A minibinder against an HPP family protein from Bradyrhizobium

The starting design was a 72-residue minibinder that laid its first strand alongside a strand of the target, an HPP family protein from Bradyrhizobium. All structures described here were computed, as was every verdict on whether a change strengthened, weakened or maintained binding; nothing was measured.

Target sequence: MYEFLQETVADNMTRSARSVAPEMTVGDLYRLFASDDYDAYPVLRDDVVVGFVTKLDALKVFAFTPDQMLPHYDDRMGTTVDEIMSCDVIAVEPDTNLQRVLHLMVSHRLKSLPVIDKYHQLVGIIAREDIMRALARCTKRQAPPLVPCETVRCLRLA

Starting binder sequence: MRRRIRRRIAVAAEPDVDGEPIEVVPASDLAPLAEFLRDGEAVYFEDEDGDFVAVRDENGRARIYRDRRRRR

The binder's R8, A10 and A12 made backbone hydrogen bonds with the target's C87, V89 and A91, and the side chain of R8 formed a salt bridge with target D88. From the binder's helix, L33 rested against target D88 and I90, and F36 against target I90 and H108. The target's R100 formed a hydrogen bond with the backbone of binder F36 and a salt bridge with binder E41, while also lying close to the like charge of binder R38. Elsewhere, the binder's Y44 and arginine-rich tail reached the target loop carrying Y119 and H120.

The first step combined F36W and R38V in the binder, and it ranked lower than the start. Tryptophan still lay against target I90 and H108, but the backbone hydrogen bond from position 36 to target R100 was gone. Valine removed the positive charge beside R100, along with most of the contact there. Loosening the hold on R100 may have cost more than relieving the repulsion gained, though the two substitutions could not be judged separately. The starting design remained the incumbent, the best so far.

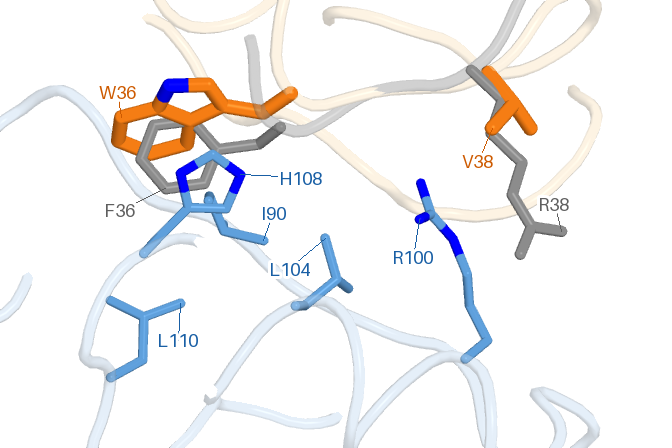
F36W and R38V beside target I90, R100, L104, H108 and L110, with old side chains in gray, new ones in orange and target residues in blue. Here and below, any dashes link polar atoms that lie close in one sampled model; a bond that most other predictions lack is treated as absent in the text.

F36Y alone ranked higher and became the incumbent. Like phenylalanine, tyrosine met target I90 and H108 and made the backbone hydrogen bond to target R100, so the contacts did not explain the gain. Plausibly, a ring of the same size with a polar tip suited a partly exposed site bordered by a histidine.

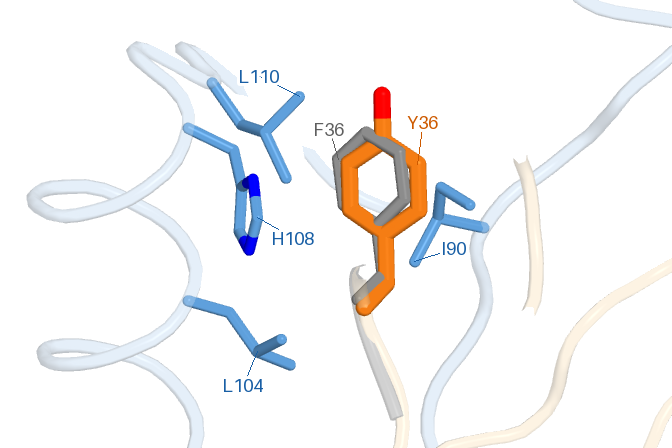
F36Y with target I90, L104, H108 and L110.

Next came E14Q with Y44M, a pair that ranked lower and was dropped. Binder position 14 had no lasting contact with the target as either glutamate or glutamine. Methionine at 44 kept the contact with target H120 and also reached target I116. An aromatic ring may have been the better partner for the histidine, or the lost charge at 14 may have mattered indirectly.

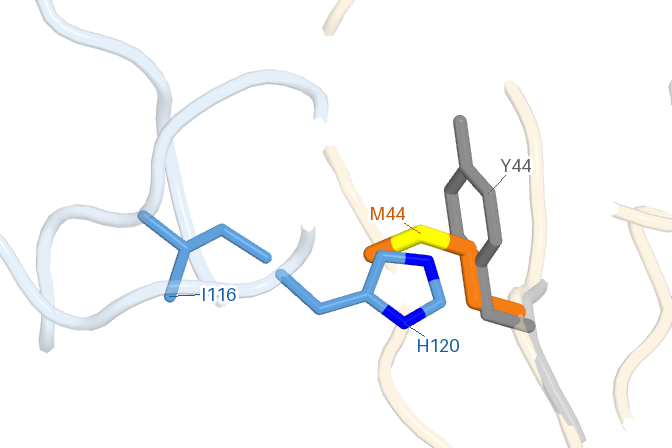
Y44M with target I116 and H120.

Making R7A and V11M together moved the design higher. Alanine at 7 stayed against target V50, as arginine had. At 11, valine had reached only target E93, whereas methionine stretched across target A91, V92, E93 and I116. Meanwhile, binder R70 lost its contacts with target V48 and H120. A longer, flexible hydrophobic side chain filling space beside the paired strands is an attractive explanation, although removing the arginine could also have contributed. Both substitutions joined F36Y in the incumbent.

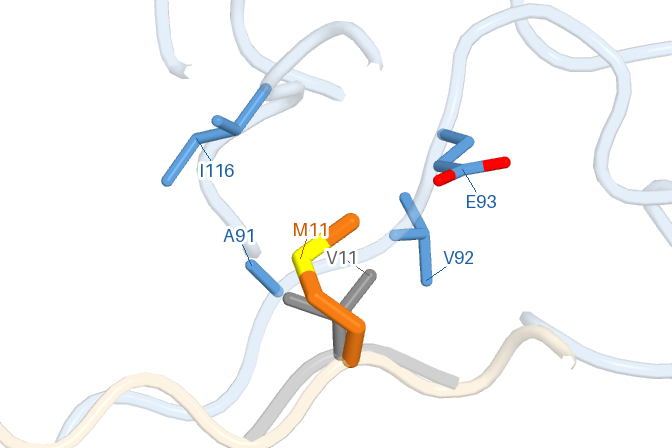
V11M with target A91, V92, E93 and I116.

A10F with R71K ranked below this new incumbent. Phenylalanine preserved the backbone hydrogen bonds to target V89 and A91 and the contact with target I90, and both it and binder R8 gained packing against target D88. In the tail, R71 had only brushed target V48, Y119 and Q121, and lysine made no consistent contact. These modest changes gave no clear reason for the decline, and neither substitution was kept.

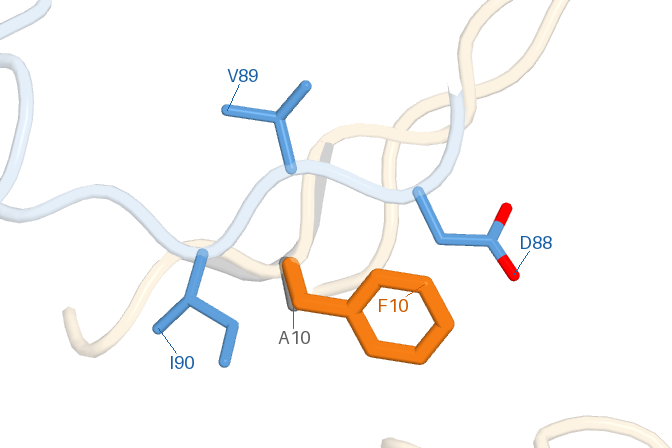
A10F with target D88, V89 and I90.

The single substitution M11Y ranked far lower. Of the target residues that methionine had covered, tyrosine retained only I116, giving up A91, V92 and E93. Binder Y36 also lost a contact with target L110 that it made in the incumbent. Probably the rigid ring could not follow the surface as methionine did, and it may have shifted the binder enough to be felt at the helix. Methionine stayed.

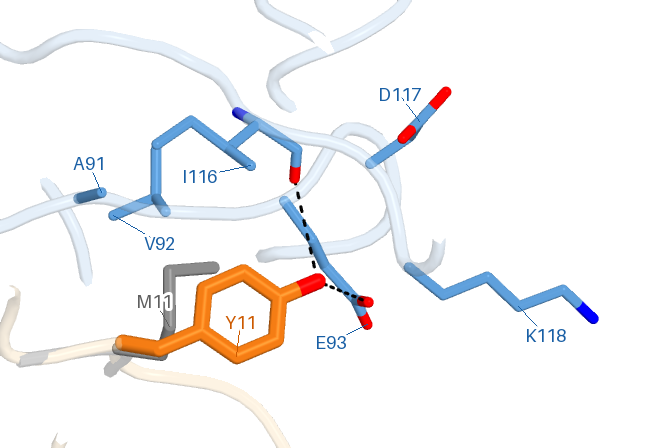
M11Y with target A91, V92, E93, I116, D117 and K118.

R8P and E35Y, tried together, also fell far below the incumbent, and the variant could not be placed reliably on the target. Binder R8 had supplied backbone hydrogen bonds to target C87 and V89 and the salt bridge to D88, while binder E35 had merely grazed target H108. Proline has neither a charge nor a backbone NH to donate, and it fits poorly in paired strands. That made it the likelier cause, though it was not tested alone.

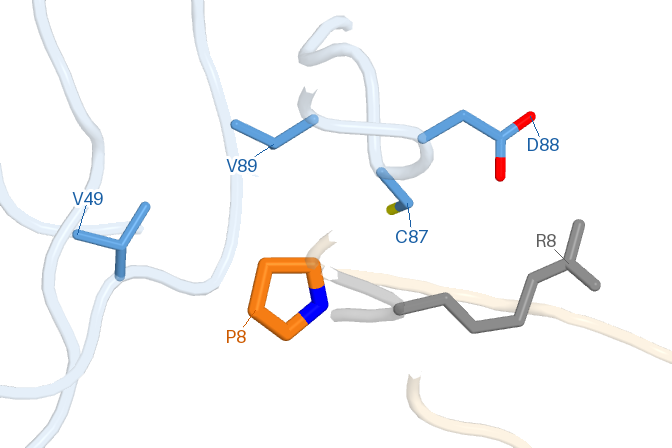
R8P with target V49, C87, D88 and V89.

The following step paired R8S with E41D and ranked far lower, again leaving the binding mode uncertain. Both positions had formed salt bridges, R8 with target D88 and E41 with target R100. Serine can make a strand's backbone bonds but carries no charge, and aspartate keeps the charge with less reach. Weakening both bridges at once would account for the result, but there was no trustworthy structure to confirm it.

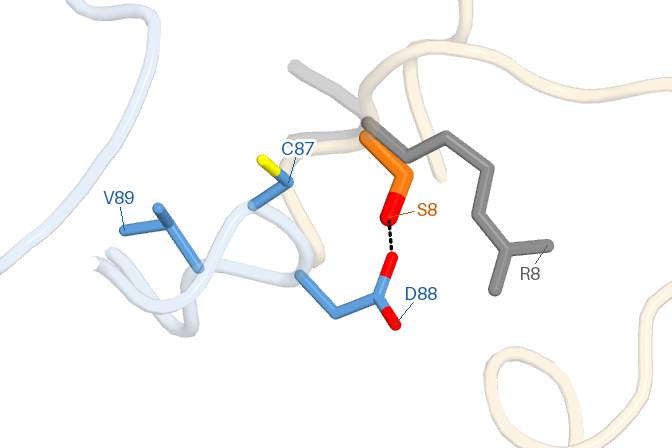
R8S with target C87, D88 and V89.

With A7L and R8Y, the design ranked far lower and had no dependable position on the target. Leucine added bulk where alanine had sat against target V50, and tyrosine removed the positive partner of target D88. Every replacement of binder R8 had now accompanied a large fall, which suggested that the arginine mattered, although each had come with a second substitution.

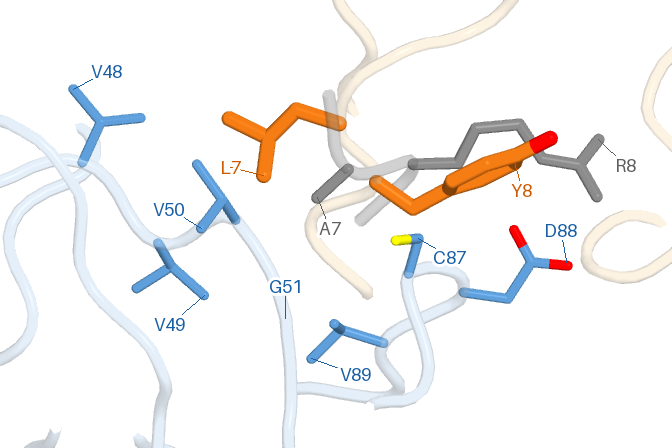
R8Y and A7L, with the variant laid onto the earlier design's pose, beside target V48, V49, V50, G51, C87, D88 and V89.

E41Y plus D67S likewise ranked far lower, and no convincing complex emerged. In the incumbent, binder E41 paired with target R100, and binder D67 made a hydrogen bond to target H120. The step thus removed two carboxylates serving different parts of the interface. Either loss could have been responsible, as could the difficulty of fitting a tyrosine at 41.

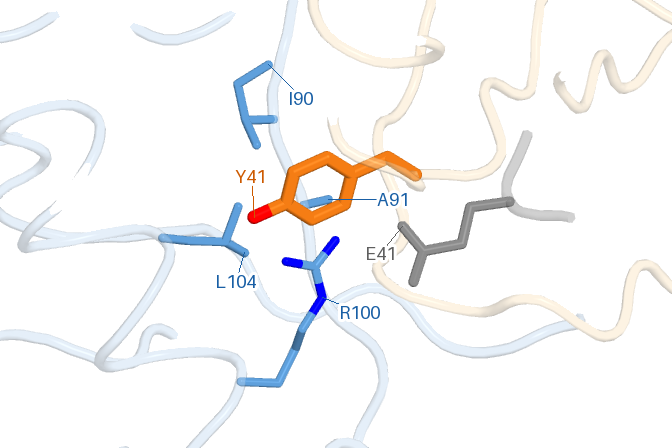
E41Y, with the variant laid onto the earlier design's pose, beside target I90, A91, R100 and L104.

On its own, Y36L ranked lower. Leucine still touched target I90 and H108, but it lacked tyrosine's contact with target L110 and the backbone hydrogen bond to target R100. The tryptophan variant had lost that same bond. The site therefore seemed to favor a single flat ring, perhaps because that shape held the neighboring backbone in place, and tyrosine was retained.

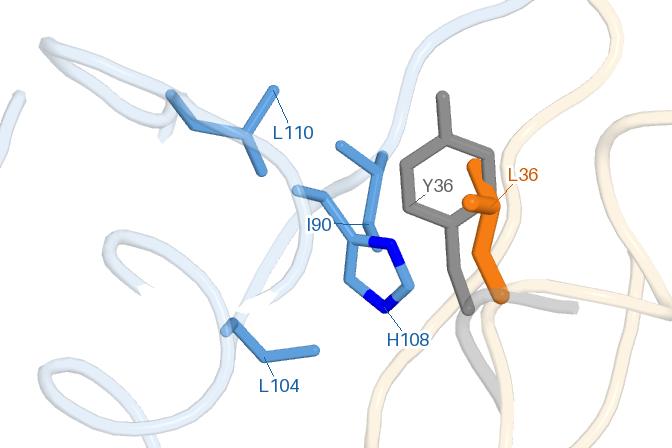
Y36L with target I90, L104, H108 and L110.

A10F returned alongside I5H, and the pair ranked about level with the incumbent, which was kept. Isoleucine at 5 had skimmed target R45, V50, D82 and M85, and histidine made similarly faint contact with just R45 and V50. Phenylalanine at 10 again preserved the strand pairing and added contact with target D88. There was evidently room for the ring, but neither design carrying it showed a benefit.

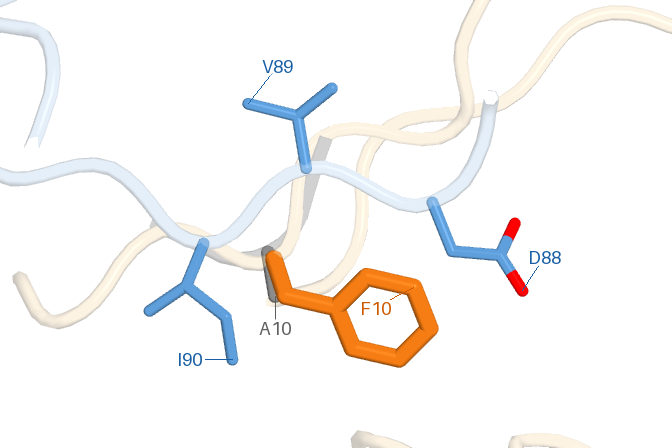
A10F beside target D88, V89 and I90.

A7R combined with E41A sent the design far lower. The restored arginine made only glancing contact with target V48 and C87, in place of alanine's contact with V50. Alanine at 41 could not form the salt bridge to target R100, and binder Y36 lost both its backbone bond to R100 and its contact with target L110. The charge of binder R38 also moved away from R100. New contacts appeared, from binder A12 to target T96, binder P32 to target D88 and binder E35 to target H108, suggesting that the binder had shifted. Since the starting design had held R100 with arginine at 7, the loss of E41 was the likelier reason for that rearrangement.

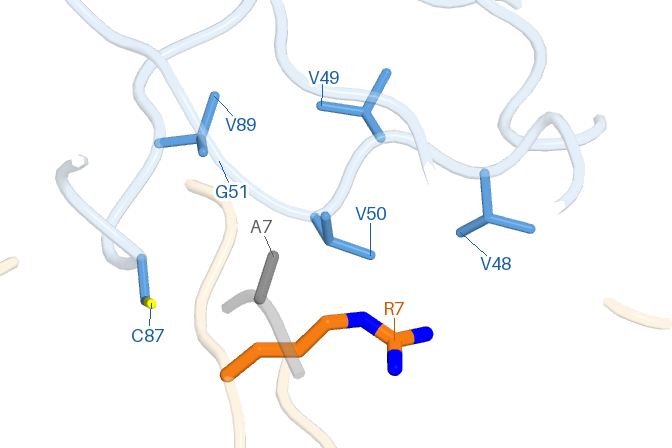
A7R with target V48, V49, V50, G51, C87 and V89.

I5L and R72K together ranked higher, and both were carried forward. Leucine settled against target V50, where isoleucine had made only fleeting contacts. At the other end of the binder, lysine lay against target Q121, whereas arginine had scarcely reached target Y119. Each conservative change turned a marginal loop contact into a firmer one, and either or both could have produced the gain.

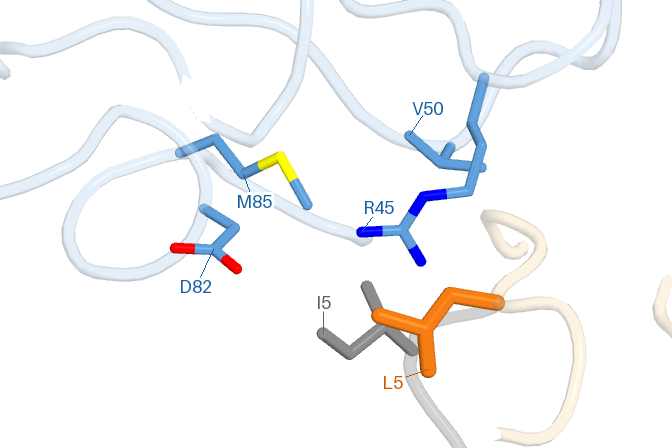
I5L with target R45, V50, D82 and M85.

Against that incumbent, L33M with R70I ranked lower. Methionine met target D88 just as leucine had, and isoleucine at 70 exchanged a faint contact with target Y119 for packing against target H120. Nothing in these contacts explained the drop.

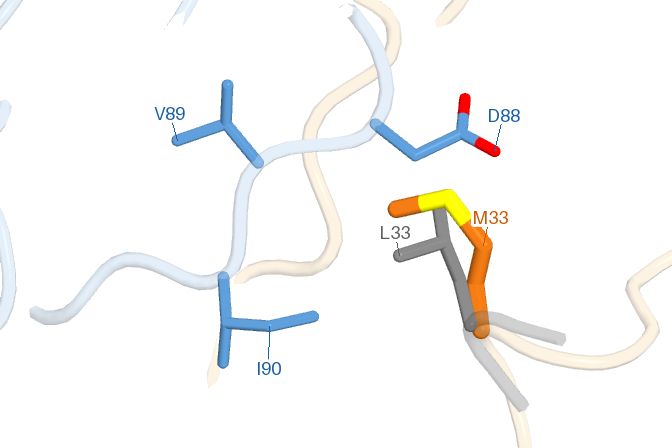
L33M with target D88, V89 and I90.

L33M was then tried alone and again ranked lower, so it was unfavorable even without R70I. Here methionine touched target I90 as well as D88, while the incumbent's leucine touched only D88. The added contact did not help, perhaps because leucine was better at seating the binder's helix against its own fold.

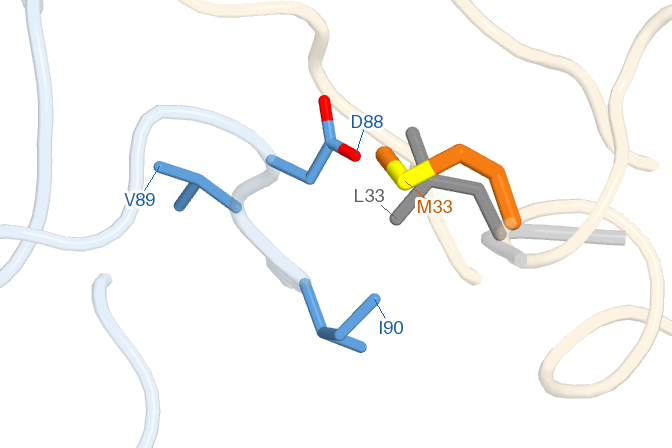
L33M as a single substitution beside target D88, V89 and I90.

L33F, at the same position, also came out lower. Phenylalanine reached target D88 and I90, and binder E35 gained packing and a backbone hydrogen bond with target H108. As with methionine, a wider footprint did not bring stronger predicted binding. Both results were consistent with a preference for a compact, branched side chain, and leucine stayed.

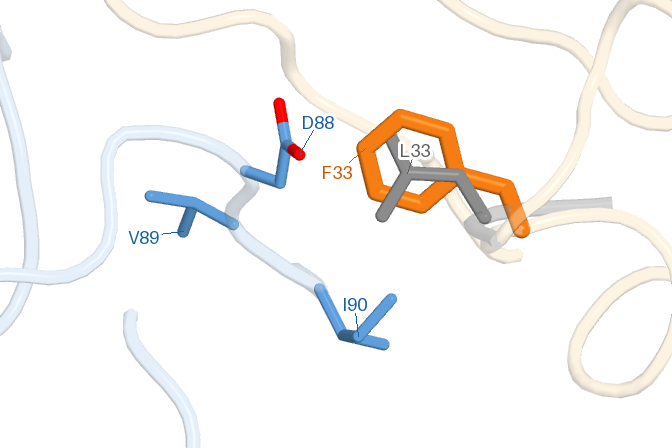
L33F with target D88, V89 and I90.

R69L with R70I ranked far lower, and the variant's placement on the target was unreliable. In the incumbent, binder R69 formed a salt bridge with target E93, gave hydrogen bonds to the backbone of target D117 and K118, and lay along target K118 and H120. Leucine could supply none of those polar interactions. Binder R70 had hardly engaged target Y119, and an earlier variant with R70I had still docked, so the loss of R69 was probably the main cause.

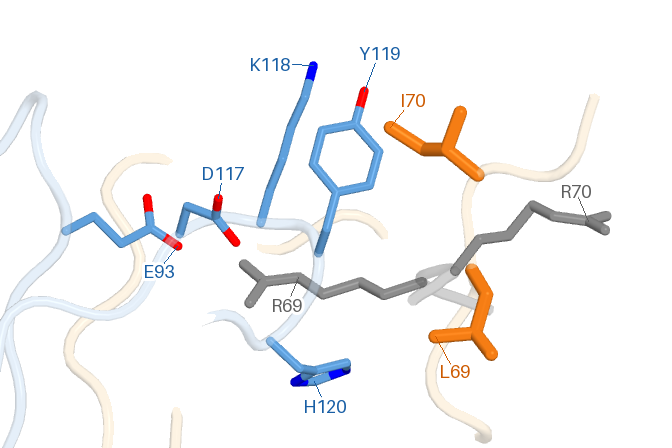
R69L and R70I, with the variant laid onto the earlier design's pose, beside target E93, D117, K118, Y119 and H120.

The best design overall carried I5L, R7A, V11M, F36Y and R72K. It ranked far higher than the start, and its interface was predicted with confidence.

Final binder sequence: MRRRLRARIAMAAEPDVDGEPIEVVPASDLAPLAEYLRDGEAVYFEDEDGDFVAVRDENGRARIYRDRRRRK

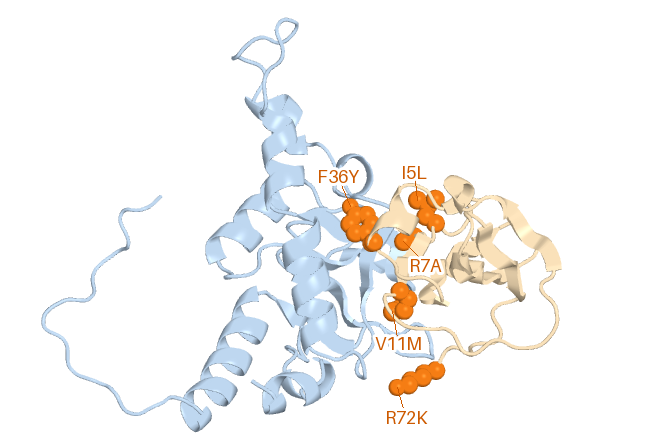
The whole final complex, with the target in pale blue, the binder in pale orange and the side chains that differ from the start as orange spheres.

For this target, the predictions favor a binder strand that pairs, through the backbone of positions 8, 10 and 12, with target C87, V89 and A91. Around it they favor three charge pairs: binder R8 with target D88, binder E41 with target R100, and binder R69 with target E93. Every design that altered one of these ranked far lower, although always in company with another substitution.

For packing, the predictions favor a flexible methionine at binder position 11, spanning target A91 to E93 and I116, and a tyrosine at 36 against target I90, H108 and L110. Leucine is preferred at 33, and alanine suffices at 10. Leucine at 5 and alanine at 7 near target V50, and lysine at 72 near target Q121, belong to favorable pairs whose individual shares are unknown. The changes to avoid are removing or shortening the charged anchors, putting proline in the pairing strand or tyrosine at 11, and placing methionine or phenylalanine at 33 merely because they touch more of the target.